Swapping side chains on a nanobody against a streptococcal LXG protein

The starting design is a 126-residue nanobody set against a mostly helical surface of an LXG domain-containing protein from Streptococcus.

Target sequence: MSDASLRASVQKNEALKSKYQSVQNSIAWNGLSTKRGLASANALVDKCKDYLDKIDGNDGYGYLSNFRDKLSTDYETLKGYRDFVRDSNKAFMAMYEELGNHITALNSAISRDKNAYNKGKKFWERI

Starting design: QVQLQESGGGLVQAGGSLRLSCAASGSTSSIFVMGWYRQAPGKEREFVAGITNGGNPGYADSVKGRFTISRDNAKNTVYLQMNSLKPEDTAVYYCAVLLKSRGGFYPREEESYDYWGQGTQVTVSS

Structure prediction before any mutation:
């Protein structure tokens, strides 16, 4: 490849790396910071399940059937929200890791192209 | 189990600089975030800065532009370079680590951090 093509490749890949790092930073520090949402949702889901199990585990609580049915509906709704938040967080972390793999590949390509460009050059000519 | 050892605290004049270090030892392969919190007398402990294992830093607004966090993954050590120090920066500074979680990550949330250092005092005189 020519010196001009190598310089253009390095510039393109450095720009793309910077863009990917910006997305990673946003995921890590701005996008995943769902303050207290998941921990609180887990605790409430677990508590609702515990109450349902207690009611269902004792035939003497049959008079609570309307309350039990409403609690079961609310439990399923809360569980759906918790599962959505959990699954969304997992997807963002998978994207973070995938971006990391792409950045590693870009670093290798940048290093390779810089080495090819710099071969035989004086320090003030290198990139 | 992870053990944390802070160093680099001390007394400095306003406008000065300090560099804090925190070395992690033990079961360090799962560390995702290494971070710094601080607690001034009579105040709640607050996030200062953190850095992921991929080198992505995050800062509290009050220190952005003055503090720089960096990480040496080979040494499992995080550094906090604190420049342009103000009396308001006076606090005990705590190192903390957040282990990688399959359920997501909340690096600005104090309760998400799994292990804490004993703290190092930073005092900025006017």
């Amino acid at each position: 490849m020519s010196d001009a093509s190598l310089r253009a490749s390095v510039q393109k890949n450095e720009a793309l790396k910077s863009k990917y790092q910006s997305v990673q930073n946003s995921i890590a520090w701005n996008g995943l910071s769902t303050k207290r949402g998941l921990a609180s949702a887990n605790a409430l889901v677990d508590k609702c399940k515990d109450y349902l199990d207690k009611i269902d585990g004792n035939d003497g609580y049959g008079y609570l059937s309307n309350f039990r049915d409403k609690l079961s509906t609310d439990y399923e709704t809360l569980k759906g929200y918790r599962d959505f938040v959990r699954d969304s967080n997992k997807a963002f972390m998978a994207m973070y890791e995938e971006l990391g793999n792409h950045i590693t590949a870009l670093n290798s390509a940048i290093s390779r192209d810089k080495n090819a460009y710099n071969k035989g050059k004086k320090f003030w000519e290198r990139i | 189990q992870v053990q944390l050892q802070e160093s680099g605290g001390g007394l400095v004049q306003a406008g000065g600089s300090l560099r804090l270090s925190c070395a992690a030892s033990g079961s360090t392969s799962s560390i995702f975030v290494m971070g710094w919190y601080r607690q001034a007398p009579g105040k709640e402990r607050e996030f200062v800065a953190g850095i992921t294992n991929g080198g992505n830093p995050g800062y509290a607004d009050s220190v952005k532009g003055r503090f720089t966090i960096s990480r040496d993954n080979a040494k499992n050590t995080v550094y906090l370079q604190m420049n342009s120090l103000k009396p308001e920066d006076t606090a005990v500074y705590y190192c903390a680590v957040l282990l990688k979680s399959r359920g997501g990550f909340y690096p600005r949330e104090e309760e998400s951090y799994d292990y804490w250092g004993q703290g190092t005092q930073v005092t900025v005189s006017s």

All structures and binding effects here are computed and would need experiments to confirm them. Numbering is sequential along each chain, with no antibody scheme applied.

The binder's Val33 (CDR1), Phe47 (framework), Pro107 and Arg108 (CDR3) gather around target Trp29. In CDR2, Thr52 and Asn56 hydrogen-bond to target Tyr96. CDR3 also lies along the target's Ser33–Lys35 loop and pairs its Lys100 with target Glu97.

1. P57T replaces a CDR2 proline that grazes target Asn25 and Trp29. Predicted binding is on par with the starting design, which is kept. Thr57 makes a backbone hydrogen bond to target Asn25, while binder Tyr106 leaves target Leu38, perhaps an even trade.

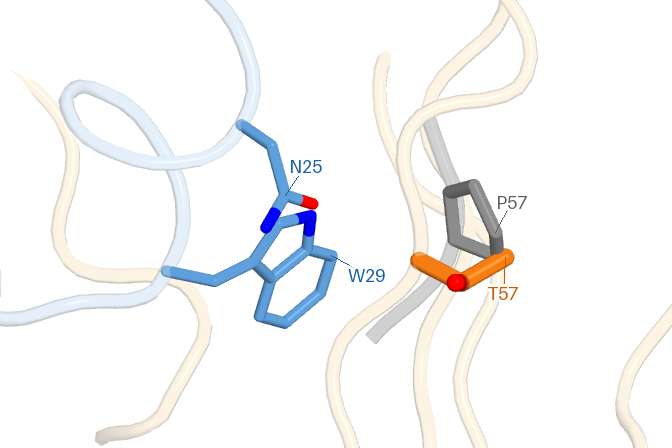
P57T beside target Asn25 and Trp29, with the old side chain gray, the new one orange and target residues blue. In every panel, a dashed line is a polar contact in that particular model; the text follows the consensus of the predictions, so the two can differ.

2. G104E replaces a CDR3 glycine that brushes target Asn89. The swap boosts predicted affinity, giving a new best design so far. Glu104 forms a salt bridge with target Lys35, and binder Glu111 gains one with target Arg36. An acid probably suits this positively charged neighborhood.

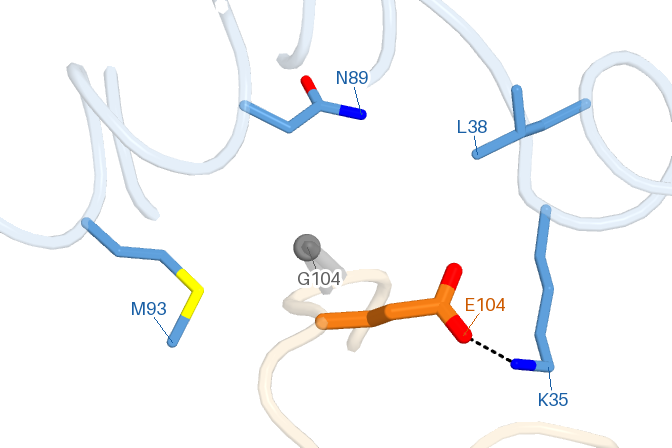
G104E with target Lys35, Leu38, Asn89 and Met93.

3. N53D and G54R change two CDR2 residues that only skim target Tyr96. For this binder, the pair is predicted to help binding, and both are carried forward. Asp53 hydrogen-bonds to that tyrosine. Arg54 lies against target Gln24, Tyr96 and Gly100, bonding to the Gly100 backbone and to Thr104. Its reach plausibly widens the interface, though neither swap can be credited alone.

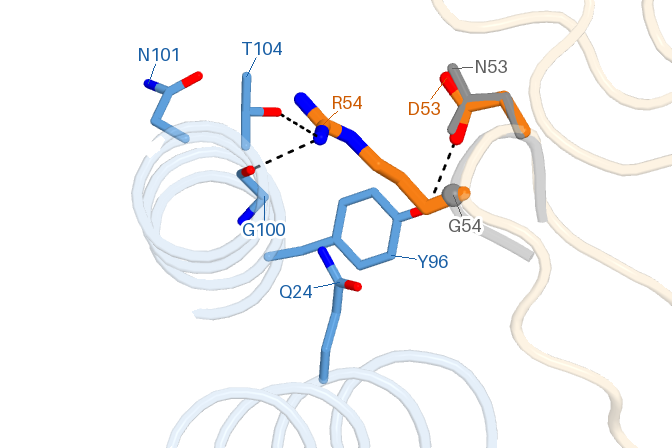
N53D and G54R with target Gln24, Tyr96, Gly100 and Thr104.

4. T52V, E104K and Y106D come together. Thr52 touches target Trp29 and bonds to Tyr96, Glu104 pairs with target Lys35, and Tyr106 rests on the target loop and Asn89. Relative to the best design so far, the variant is expected to bind far worse and is dropped. No reliable pose emerges. Losing a hydroxyl, reversing a charge and removing an aromatic ring could each contribute.

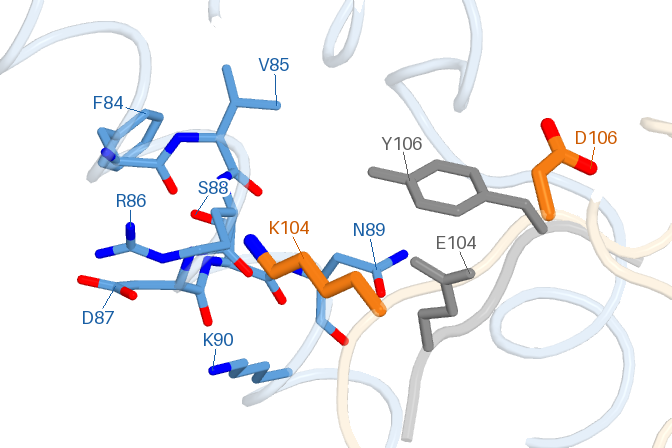
Y106D and E104K laid onto the earlier design's pose, near target Val85, Arg86 and Asn89.

5. V33D, T52P and N56D alter three binder residues that contact target Trp29, the latter two also bonding to target Tyr96. The computed outcome is a large loss of binding, so none is kept. The variant cannot be placed with confidence. Charges may be costly beside these aromatic rings, and proline may distort CDR2.

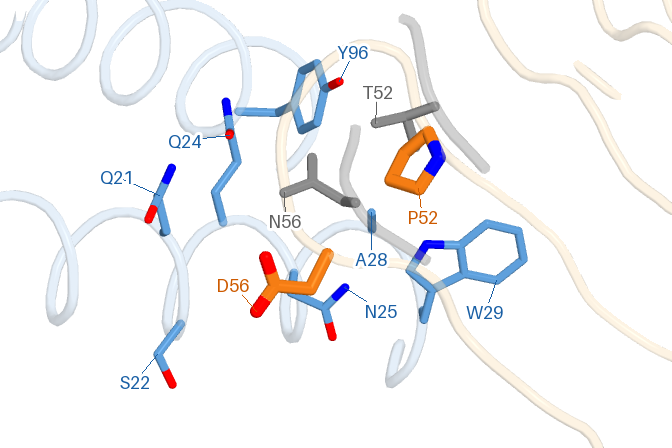
N56D and T52P laid onto the earlier design's pose, near target Gln24, Asn25, Trp29 and Tyr96.

6. G50D, D53Q and G58Q replace two CDR2 glycines at the edge of target Trp29 and the aspartate bonded to target Tyr96. The predicted consequence for complex formation is a large loss, and the variant is set aside. Its pose is uncertain, but larger side chains may crowd the tryptophan.

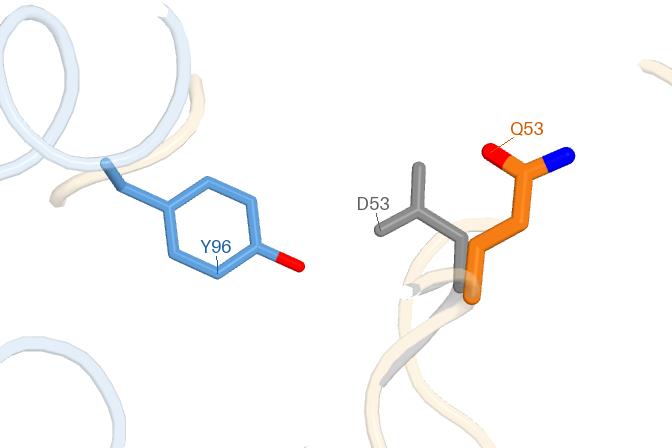
D53Q laid onto the earlier design's pose, beside target Tyr96.

7. D53S changes only the aspartate that bonds to target Tyr96. The binder is predicted to be looser than the best design so far, so Asp53 stays. Ser53 finds no lasting contact, and binder Thr52 no longer packs against the tyrosine. Serine is probably too short to keep the bond that steadies this part of CDR2.

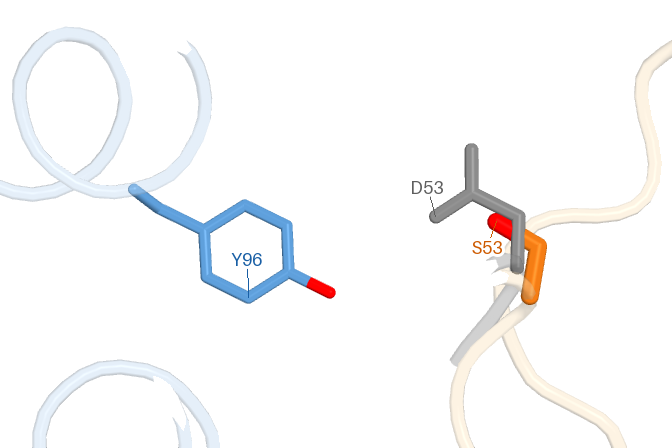
D53S beside target Tyr96.

8. S112A removes the hydroxyl from a CDR3 serine that hardly meets target Lys35. The swap leaves modelled affinity about the same and is not adopted. Ala112 is just as peripheral, suggesting that the hydroxyl contributes little.

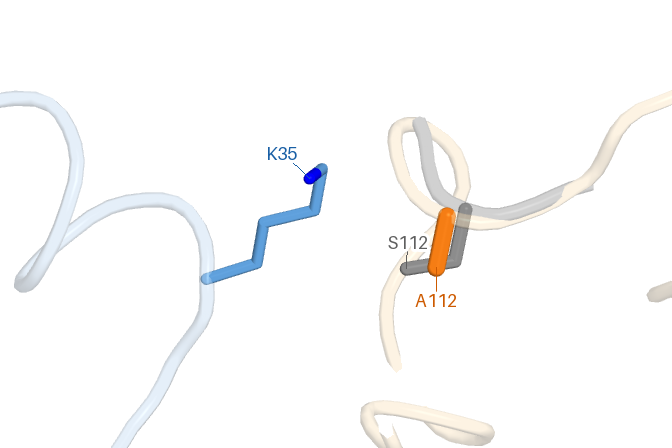
S112A beside target Lys35.

9. G50R and Y106F change a glycine bordering target Trp29 and the tyrosine that hydrogen-bonds to target Ser33. For this binder, the pair is predicted to hinder binding and is discarded. Arg50 contacts target Trp29 and bonds to the Ala28 backbone, while Phe106 keeps the ring's packing but loses the hydrogen bond. That loss, or a shift of CDR2 around the arginine, may outweigh the added contacts.

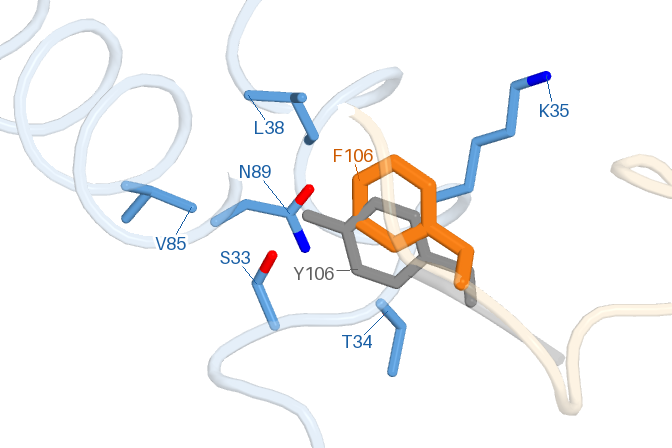
Y106F with target Ser33, Thr34, Lys35 and Asn89.

10. T52I replaces the threonine that sits against target Trp29 and bonds to Tyr96. Relative to the best design so far, it is expected to bind worse, so Thr52 remains. Ile52 touches both rings and target Ala28 but cannot make the hydrogen bond, and binder Val33 loses its contact with target Trp29. The site seems to prefer a small side chain with a hydroxyl.

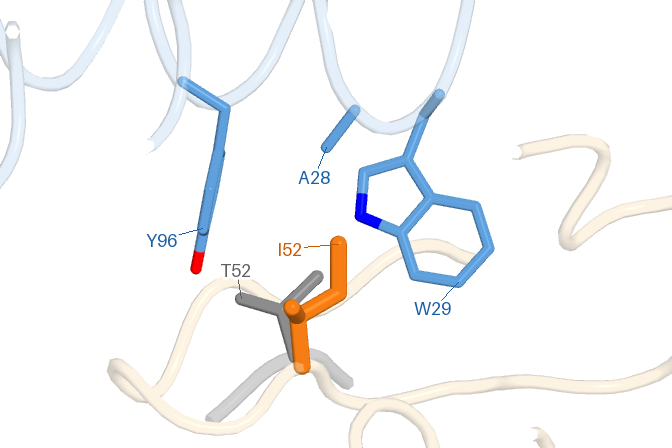
T52I with target Ala28, Trp29 and Tyr96.

11. S101T, F105Y and P107L all fall in CDR3. Ser101 has no stable contact, Phe105 nestles among target Ile27, Ala28, Phe92, Met93 and Tyr96, and Pro107 rests on target Trp29. The outcome is a predicted gain in binding, and all three join the best design so far. Thr101 remains unengaged, and Tyr105 packs only against target Met93. Leu107 covers target Ala28, Trp29 and Leu32, and its backbone bonds to those of Leu32 and Ser33. Binder Glu104 switches from target Lys35 to Arg86. Replacing proline frees a backbone NH, a plausible source of the gain, although no variant isolates it.

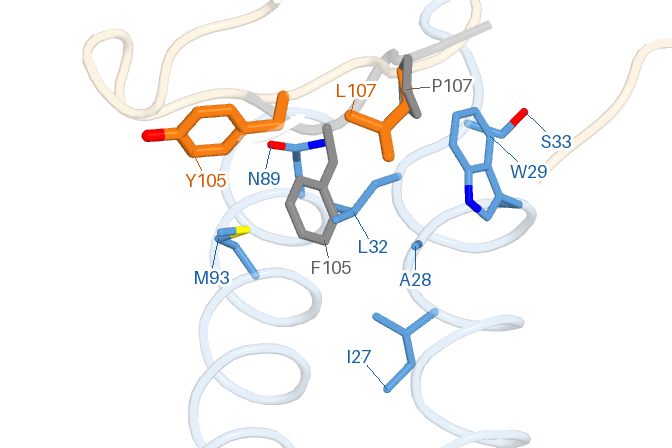
F105Y and P107L with target Ala28, Trp29, Leu32, Ser33 and Met93.

12. E109D shortens a CDR3 glutamate that lies against target Thr34 and Lys35. The computed consequence for complex formation is no real difference, and Glu109 stays. Asp109 preserves a hydrogen bond to the target's Lys35 backbone and adds one to Thr34, so either acid seems to fit.

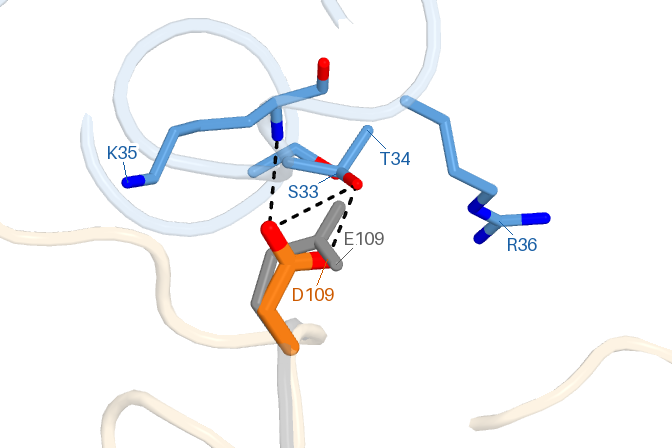
E109D with target Ser33, Thr34, Lys35 and Arg36.

13. G50R, N56E and E111D change the glycine beside target Trp29, the asparagine bonded to target Trp29 and Tyr96, and a CDR3 glutamate now paired with target Lys35. The binder is predicted to be far looser, and the variant is dropped. Without a trustworthy pose, contacts cannot explain this. G50R also appears in the milder loss of variant 9, which casts some suspicion on its partners here.

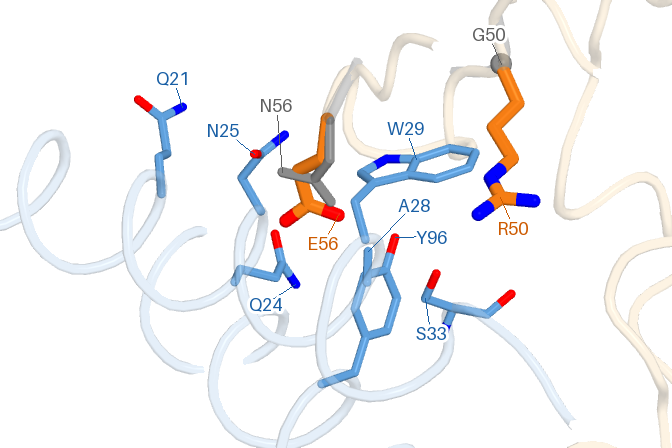
N56E and G50R laid onto the earlier design's pose, near target Gln24, Asn25, Trp29 and Tyr96.

14. E104G and Y106R replace the glutamate paired with target Arg86 and the tyrosine lying on target Thr34, Lys35 and Asn89. The swaps compromise predicted affinity and are not kept. Gly104 only brushes target Leu38 and Asn89, while Arg106 moves to target Ser33 and Arg36. The lost salt bridge and lost ring packing may both matter.

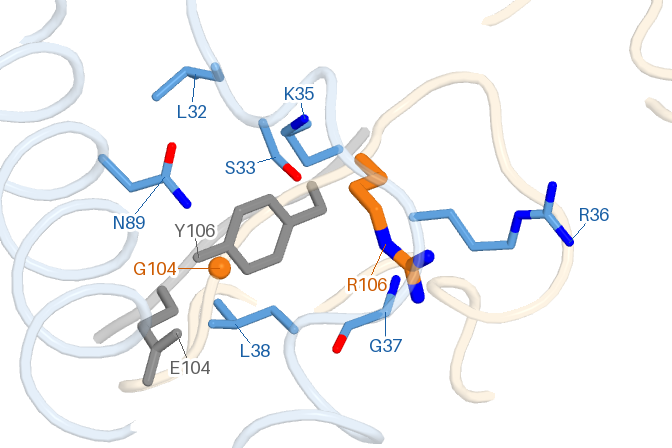
Y106R and E104G with target Ser33, Arg36, Leu38 and Asn89.

15. Y105H, Y106F and L107Y change the CDR3 stretch that covers target Met93, Asn89, Trp29 and the loop. For this binder, the trio is predicted to hinder binding severely and is discarded. His105 and Phe106 hold no steady contact, and Tyr107 merely grazes target Ala39. A bulky ring at binder position 107 may dislodge the stretch, though the swaps cannot be separated.

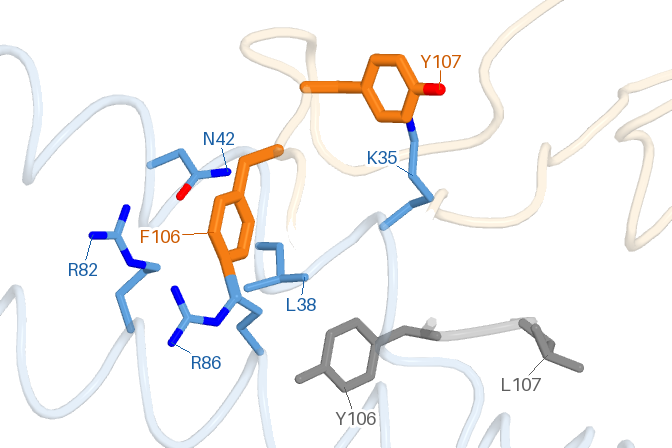
Y106F and L107Y, with the old binder laid onto the new pose, near target Lys35, Leu38, Asn42 and Arg86.

The overall best is variant 11, which carries N53D, G54R, S101T, G104E, F105Y and P107L. It is predicted to bind far better than the starting design, with moderate confidence in the modelled interface.

Final design: QVQLQESGGGLVQAGGSLRLSCAASGSTSSIFVMGWYRQAPGKEREFVAGITDRGNPGYADSVKGRFTISRDNAKNTVYLQMNSLKPEDTAVYYCAVLLKTRGEYYLREEESYDYWGQGTQVTVSS

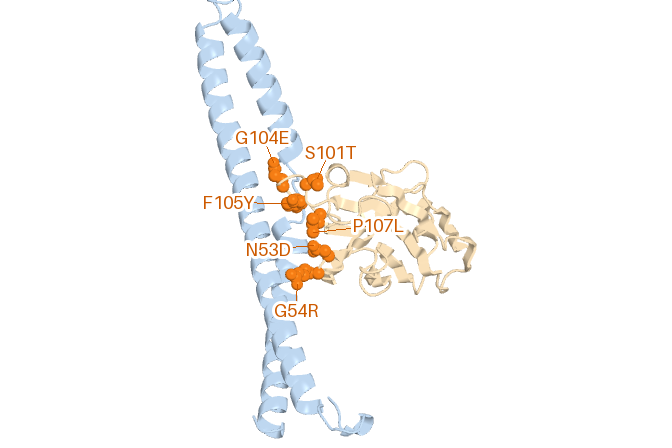
The final complex, with the target pale blue, the binder pale orange and side chains that differ from the start as orange spheres.

The predictions favor a binder that surrounds target Trp29 with nonpolar side chains (Val33, Phe47 and Leu107) and offers target Tyr96 compact hydrogen-bonding ones (Thr52, Asp53 and Asn56), with a long Arg54 reaching along the helix. In CDR3, they favor aromatic rings at 105 and 106, a backbone at 107 free to pair with the target, and an acid at 104 near target Lys35 and Arg86. Binder positions 57, 109 and 112 tolerate the swaps tried.

They disfavor giving up the hydrogen bonds from binder positions 52 and 53. On the weaker evidence of combined swaps, they also disfavor enlarging binder Gly50, placing acids at 33 or 56, putting a charge at 106 or adding a bulky ring at 107.